# Reviewing a helical minibinder against an ABC transporter domain

The binder covers a surface where helices and loops of the target meet, with exposed aliphatic and aromatic side chains bordered by arginines and lysines. The target is an ABC transporter domain-containing protein from an uncultured bacterium, and the binder is a 63-residue minibinder that faces it with its first two helices. All structures and outcomes here come from a structure prediction model, and real binding may differ.

Target sequence: MKPLIKIEDIVKTYYLGNEQLDVLKKVSLEVFDWDFLSIMGQSGSWKSTMMNIIWMLDNPTSGKYFFNSTDVSSLTDDDQAMIRRWNIGFVFQSYNLLPKTSAIKQVMVPLIYQWVGAKERYERALEALKKVWLESKINNLPSEMSGWQQQRVSIARALVTNPLLILADEPTWALDSHTWVEVMELLAQLNKEWKTIVIITHEPDIDKYARKHIHLKDGEIISEI

Starting binder: MKRRYRKEFDKFEYFYYRYLTNGNVPPEFIDLLEELFEALLDAEDDDDAEKEIEELIKELMKF

Modelled complex:
Amino acid sequence: MKPLIKIEDIVKTYYLGNEQLDVLKKVSLEVFDWDFLSIMGQSGSWKSTMMNIIWMLDNPTSGKYFFNSTDVSSLTDDDQAMIRRWNIGFVFQSYNLLPKTSAIKQVMVPLIYQWVGAKERYERALEALKKVWLESKINNLPSEMSGWQQQRVSIARALVTNPLLILADEPTWALDSHTWVEVMELLAQLNKEWKTIVIITHEPDIDKYARKHIHLKDGEIISEI
Amino acid sequence: MKRRYRKEFDKFEYFYYRYLTNGNVPPEFIDLLEELFEALLDAEDDDDAEKEIEELIKELMKF
């Protein structure tokens, strides 16, 4: 079985004048179709750097990254952007909605980069919003929605392109315990519908949902379950 | 979407992802980002939007 994500000995280094800071230290990881993987670690473990590399917003300094069997670490930014646009949905820690933009327009944004026409963008964004139970709020602005409703818009935006992979970066960090459960149950349902999920979190109850876990400390994977 | 303004939509995506990954941006950046988004959506049906879009991109580049 071929992994959807294969990371081989990636290193990420930042250079501060004459100083060198190795934030990822020869990290290897495989993620298979329909996995629900958690990446855990303390503040300063460089989890977000790892996530940005997986999402192809940042490149490793060395090592190899294969997405769906393609070596993406050797591609141009434009080629990486195409893979990202067609295959990866992202759920952000903060909802990060455009404050004067309606929910349905927020959800349509990724479809623009797949060259989907305006009518089809609207229809698919509406279907995604229905999937997260927000069809009554499609014309609402973020200021007219609760934090949980805003996070559901963000999730709809991530899934609207029917991606191969959903990446979630601390998607419950700002939420109360009831809302946390609702977000995780929605992600678990998407996984039951054959979505591959990689989540960054420090929540101790993640093992109720994710079936595969890695622990990142000081730029190294120190355990894998 | 029309092939017209494809590079400008790509620049919007760059600024948008900067906002999505780092919410600690000035309110002016967010305002410009939304103005650019609306200008690009309107331009799908309007050939006479190029200068406005170019100016908004120039302002965003200052951040």

Binder helix 1 runs past the target's W115, I112, Y113 and R85 toward W55, F92 and N96. Helix 2 lies along the target's L98–T101 loop and K105. Each variant is built on, and compared with, the best design so far, called the incumbent. Edits always refer to binder residues.

## 1. Y17→I, G23→P and I53→V

With Y17→I, G23→P and I53→V, predicted affinity rises. Y17 in helix 1 rests against the target's W55, whereas the smaller isoleucine meets target L57, an aliphatic partner that suits it. Binder F12 also gains contact with target V109 and Y113, although backbone hydrogen bonds from F9 and E13 to Y113 disappear.

Neither P23 nor V53 makes lasting contact with the target, though proline could stiffen the loop after helix 1. The edits are not tested separately, so none can claim the gain. This variant becomes the incumbent.

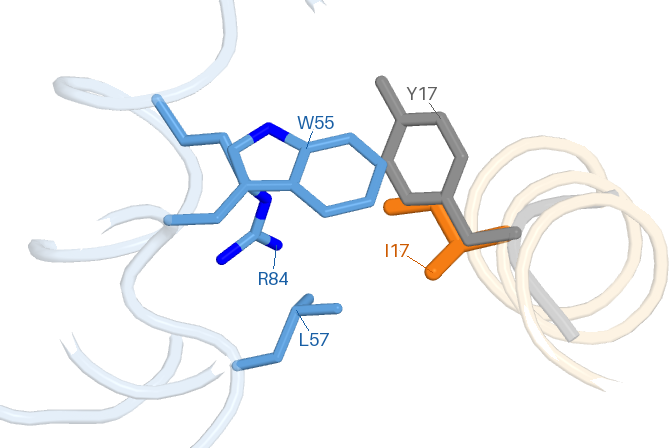
Y17→I beside target W55, L57 and R84, with the old side chain gray, the new one orange and target residues blue. Here and below, any dashes link polar atoms that lie close in one sampled model; the text follows the consensus of the predictions, so the two can differ.

## 2. E13→L and E34→R

The pair E13→L and E34→R is predicted to diminish binding sharply. Leucine at 13 still touches the target's Y113 but cannot keep the glutamate's salt bridge to R85. In helix 2, E34 lies along target L98, P99 and K100, hydrogen bonding to the backbone of K100 and T101 and to the T101 side chain. Arginine retains only a contact with K100.

Removing two acids from a positively charged surface plausibly explains the loss. The incumbent stands.

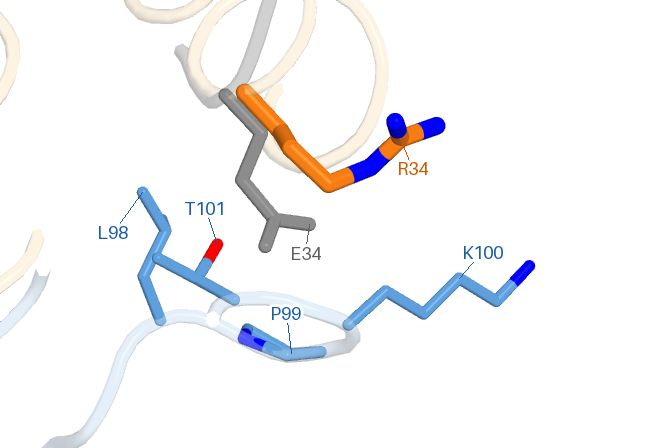
E34→R next to target L98, P99, K100 and T101.

## 3. M1→F, Y16→F and L20→K

Combining M1→F, Y16→F and L20→K puts the variant far behind in the prediction. F1 loses the methionine's hold on target W115 and V116. Without its hydroxyl, residue 16 no longer hydrogen bonds to target R157, and it leaves V109 and Y113 while staying against L98. Lysine at 20 gives up the leucine's nonpolar contact with target F92.

The binder shifts, bringing its D10 near the like-charged target D78. With several anchors disturbed together, blame cannot be divided, and the edits are dropped.

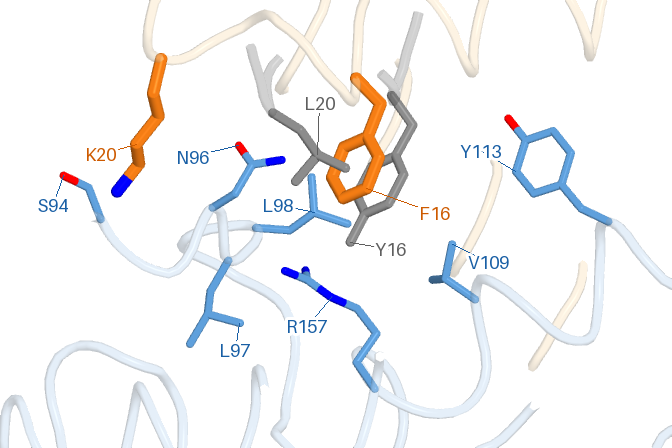
Y16→F and L20→K among target N96, L98, V109, Y113 and R157.

## 4. E13→Y, Y16→F and E34→Q

Together, E13→Y, Y16→F and E34→Q are predicted to impair binding. Y13 spreads over target V109, P110 and Y113, at the cost of the salt bridge to R85. F16 again lacks the bond to target R157. Q34, a neutral near-match for glutamate, keeps hydrogen bonds to the target's K100 backbone and T101 but loses L98 and P99.

The binder again sits differently. The added aromatic contact apparently does not repay the lost polar pairings, so the incumbent remains.

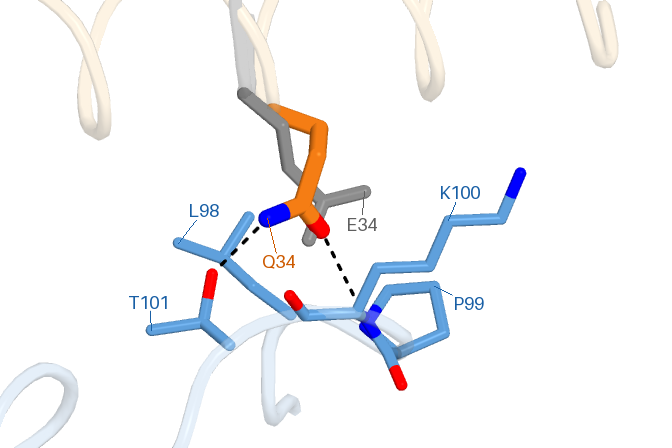
E34→Q alongside the target loop from L98 to T101.

## 5. D10→S, L20→I and E34→W

Predicted affinity falls with D10→S, L20→I and E34→W. Serine only grazes target R85, where aspartate forms a salt bridge. W34 leans on target K100 without any of the glutamate's hydrogen bonds. I20 looks the mildest change, since it preserves the leucine's contacts with target F92 and N96 and adds W55.

The lost acids are the likelier cause, though isoleucine's own effect is unknown. None of these edits is kept.

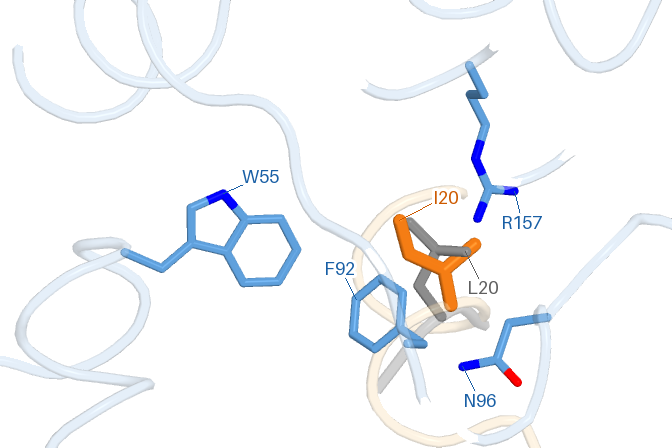
L20→I near target W55, F92, N96 and R157.

## 6. F9→N and Y19→F

The edits F9→N and Y19→F are predicted to stabilize the complex. Asparagine at 9 stays against target I112 and W115 and adds a hydrogen bond to the I112 backbone. Nearby binder F12 now reaches I112 too, perhaps using room left by the old ring.

F19 loses the tyrosine's hydrogen bond to the target's L97 backbone but still covers N96, L97 and L98. That hydroxyl therefore seems dispensable, at least in this pairing. The variant takes over as incumbent.

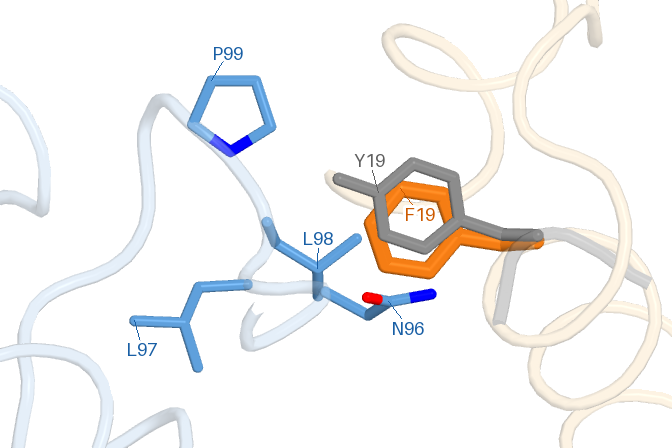
Y19→F against target N96, L97, L98 and P99.

## 7. D10→E, F12→W, L20→F and E38→D

The set D10→E, F12→W, L20→F and E38→D is predicted to destabilize the complex severely, conservative as each edit looks. The longer E10 loses the salt bridge to target R85 and sits near the acidic D78, suggesting that reach matters as well as charge. W12 keeps target I112 and Y113 but loses V109.

F20 adds contacts with target N96 and R157. D38 preserves the salt bridge to target K105, though both it and binder F37 stop resting against that lysine. The incumbent is unchanged.

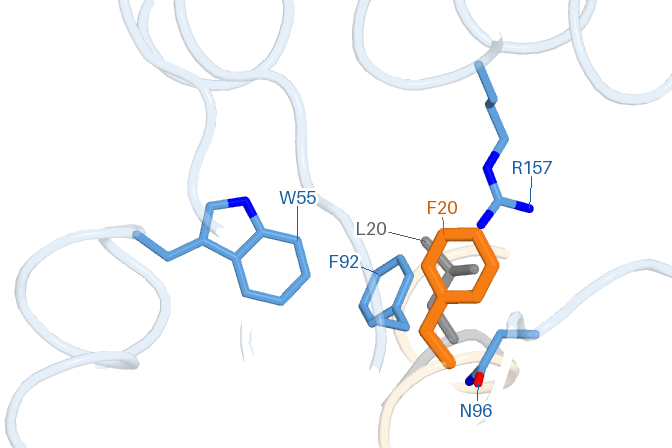
L20→F with target W55, F92, N96 and R157.

## 8. Y5→L, N9→A, N22→D and F37→Y

This variant carries Y5→L, N9→A, N22→D and F37→Y, and it comes out ahead in the prediction. Y37 keeps the phenylalanine's contacts with target T101, K105, V109 and I112, and adds hydrogen bonds to the backbone of K105 and V109. A hydroxyl that finds partners without displacing its ring is an attractive explanation, but it is not isolated here.

L5 and A9 both let go of target W115, and A9 touches only I112, without the asparagine's hydrogen bond. Meanwhile binder R6 and D10 gain hydrogen bonds to W115, possibly because smaller neighbors let them approach. Residue 22 stays clear of the target. All four edits enter the incumbent.

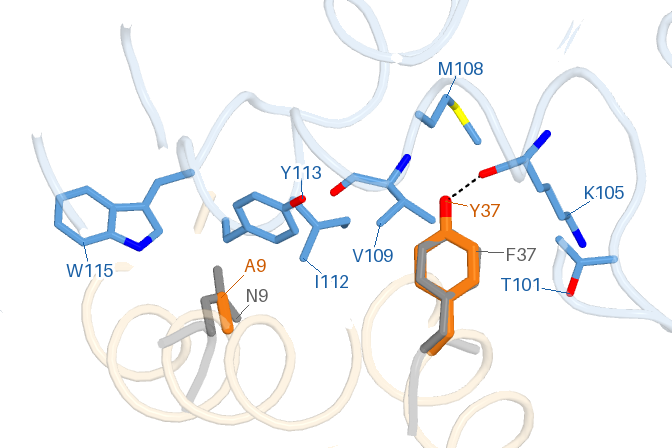
F37→Y and N9→A with target T101, K105, V109, I112 and W115.

## 9. D10→Y and L20→K

With D10→Y and L20→K, predicted affinity falls steeply. The model cannot place this binder reliably, so its new contacts are unknown. In the incumbent, D10 pairs with target R85 and hydrogen bonds to W115, while L20 rests on F92.

Tyrosine cannot supply that negative charge, and lysine brings a positive one to a nonpolar contact near target R157. Either could be costly, and both are discarded.

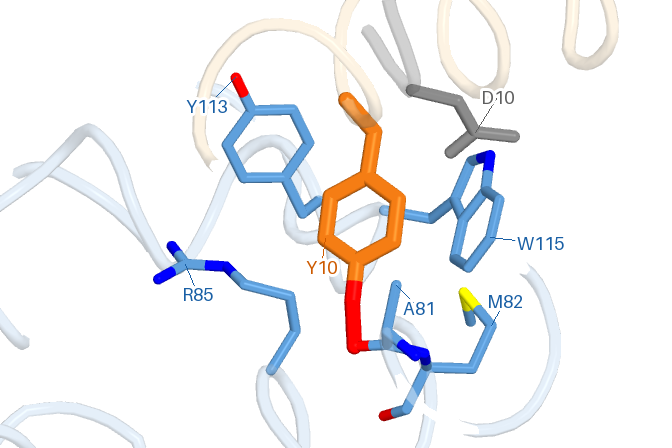
D10→Y near target A81, R85, Y113 and W115.

## 10. L20→W, L33→I, E38→N and E44→W

Introducing L20→W, L33→I, E38→N and E44→W is predicted to impair binding greatly. W20 touches target F92, N96 and R157, but neighboring binder T21 loses W55. I33 only skims target L98, which leucine contacts fully.

N38 forfeits the salt bridge to target K105. W44 finds target W115 but gives up a salt bridge to R121 and a hydrogen bond to the A118 backbone. Extra aromatic bulk again seems a poor trade for charge pairing, and the incumbent holds.

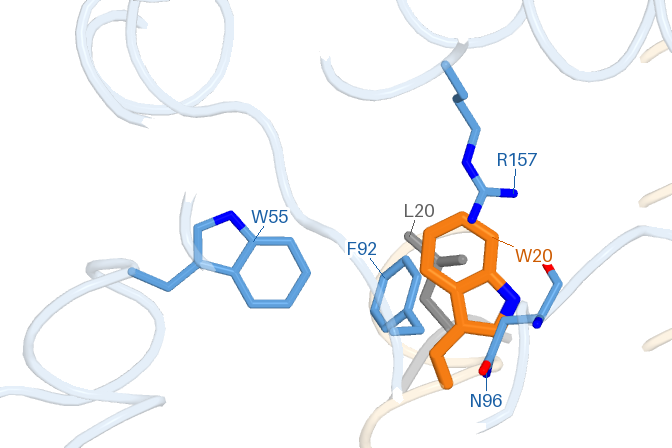
L20→W beside target W55, F92, N96 and R157.

## 11. R6→H, E34→R, L40→Q and L41→A

The combination of R6→H, E34→R, L40→Q and L41→A is predicted to diminish binding. H6 remains against target W115 but lacks the backbone hydrogen bond, and binder D10 loses its bond to W115 as well. R34 hydrogen bonds to the target's P99 backbone, yet abandons T101 and puts a positive charge beside K100.

Q40 gains contact with target I112, while A41 trades K105 for a backbone hydrogen bond to R121. These gains appear too small to offset the losses, and the variant is set aside.

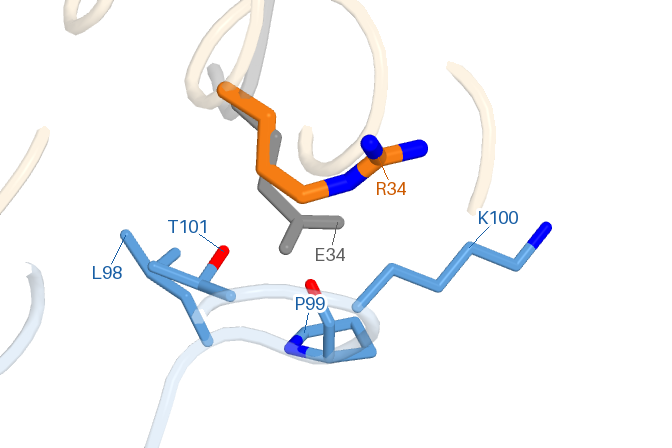
E34→R facing target L98, P99, K100 and T101.

## 12. E8→S and Y14→K

After E8→S and Y14→K, predicted affinity is essentially unchanged. Residue 8 is off the interface in both forms. K14 creates a salt bridge to target D78, where tyrosine has no regular partner. A charge pair at the rim may earn little because water competes for both groups. The incumbent is retained.

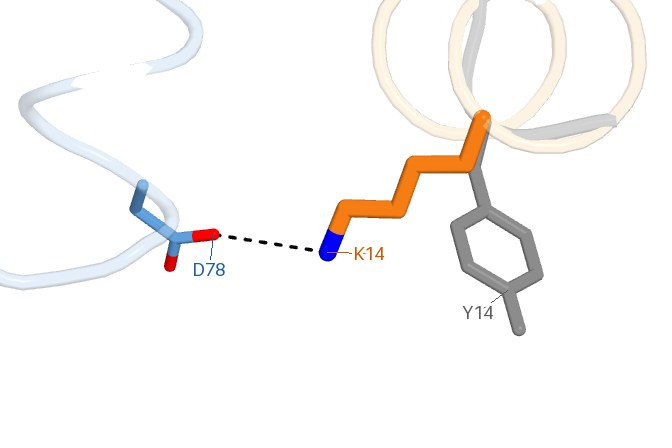
Y14→K and target D78.

## 13. Y16→R, D31→L, E34→Y and E38→R

Making Y16→R, D31→L, E34→Y and E38→R leaves the variant far behind in the prediction. No dependable bound arrangement emerges, so any explanation rests on the incumbent. There, binder D31 and E38 form salt bridges with target K100 and K105, and E34 grips the loop around T101.

All three acids are removed, and the new arginines would lie near target R157 and K105, where repulsion is likely. The edits are not adopted.

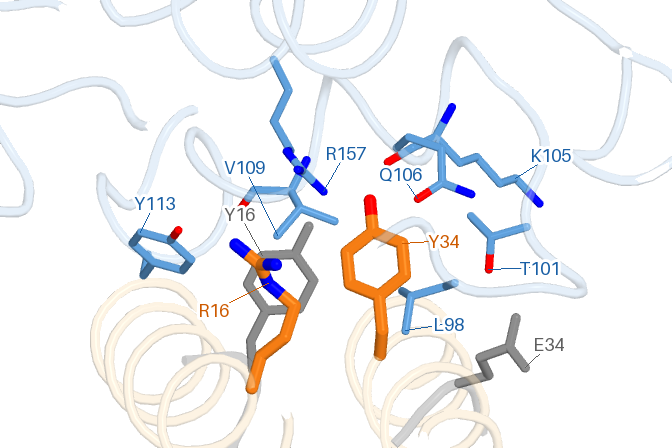
E34→Y and Y16→R, laid onto the incumbent's pose, with target L98, T101, K105, V109 and R157.

## 14. Y16→F, I30→V, E34→H and E44→I

Y16→F, I30→V, E34→H and E44→I are together predicted to destabilize the complex markedly. Again the binder's placement is too uncertain to read contacts from. Judging by the incumbent, the edits remove the hydroxyl that meets target R157, shorten the side chain on P99, and take away the acids facing T101 and R121. Those combined losses could account for the result, and the incumbent stays.

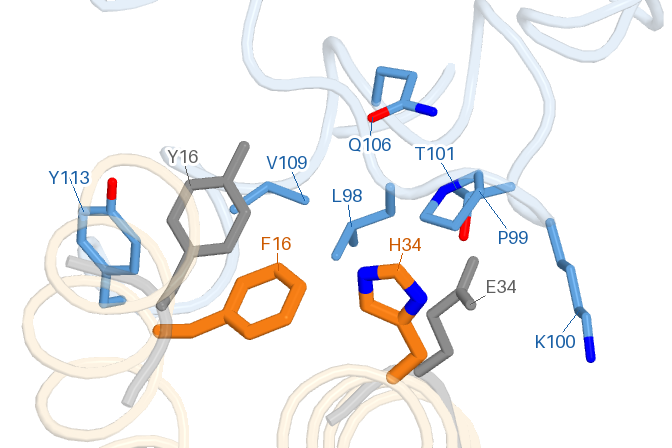
E34→H and Y16→F, overlaid on the incumbent's pose, with target L98, P99, K100, T101, V109 and Y113.

## 15. K2→S and L41→M

K2→S and L41→M come out about level in the prediction. Residue 2 does not engage the target either way. Methionine rests against target K105 as leucine does, a fair exchange of nonpolar side chains, although binder E44 loses its hydrogen bond to the A118 backbone. The incumbent is kept.

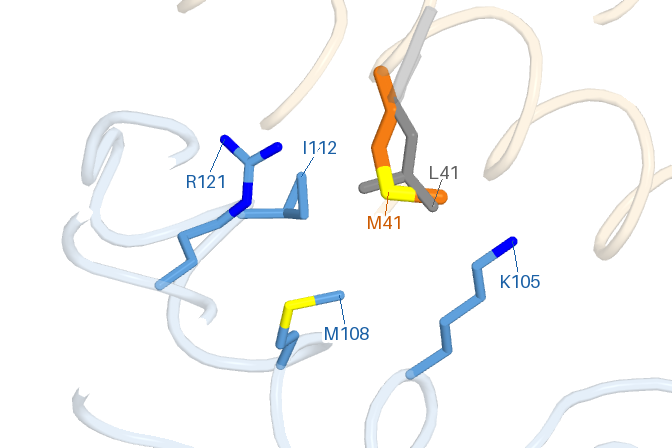
L41→M near target K105, M108, I112 and R121.

## The final design and what the target wants

The best design is variant 8, which also holds the edits of variants 1 and 6. It comes out far ahead of the start in the prediction, with a confidently modelled interface.

Final binder: MKRRLRKEADKFEYFYIRFLTDPNVPPEFIDLLEELYEALLDAEDDDDAEKEVEELIKELMKF

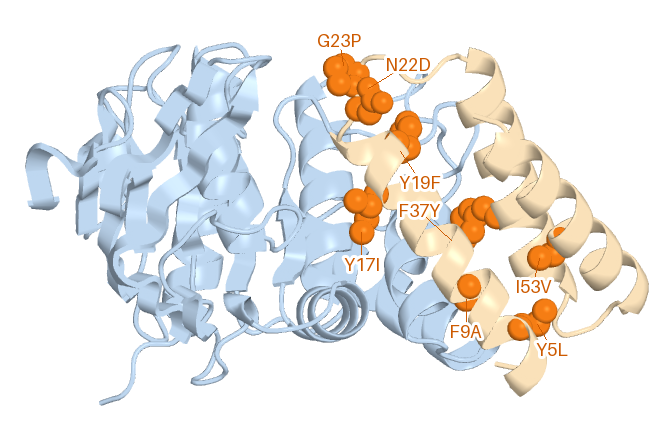
The final complex, with the target pale blue, the binder pale orange and side chains that differ from the start as orange spheres.

Because edits always come in groups, preferences at single positions are inferences. The predictions favor a nonpolar center: binder F12 on target V109, I112 and Y113, F19 and L33 on L98, I17 on L57, and L20 on F92. They favor tyrosine where its hydroxyl has a useful partner, with binder Y16 bonding to target R157 and Y37 to the K105 and V109 backbone. Phenylalanine suffices at 19, and alanine at 9.

Around this center, the predictions favor acids facing the target's basic residues: binder D10 and E13 for R85, D31 for K100, E38 for K105 and E44 for R121. Binder E34 supplies hydrogen bonds to the K100–T101 loop, while M1, R6 and D10 hold target W115.

Every variant that replaces binder D10, Y16, L20 or E34 comes out behind in the prediction, even with similar side chains. The predictions argue against neutralizing the interface acids, placing positive charge at 16, 20, 34 or 38, and adding aromatic bulk at the expense of polar bonds. Binder positions 2, 8 and 14 appear tolerant, as does methionine at 41.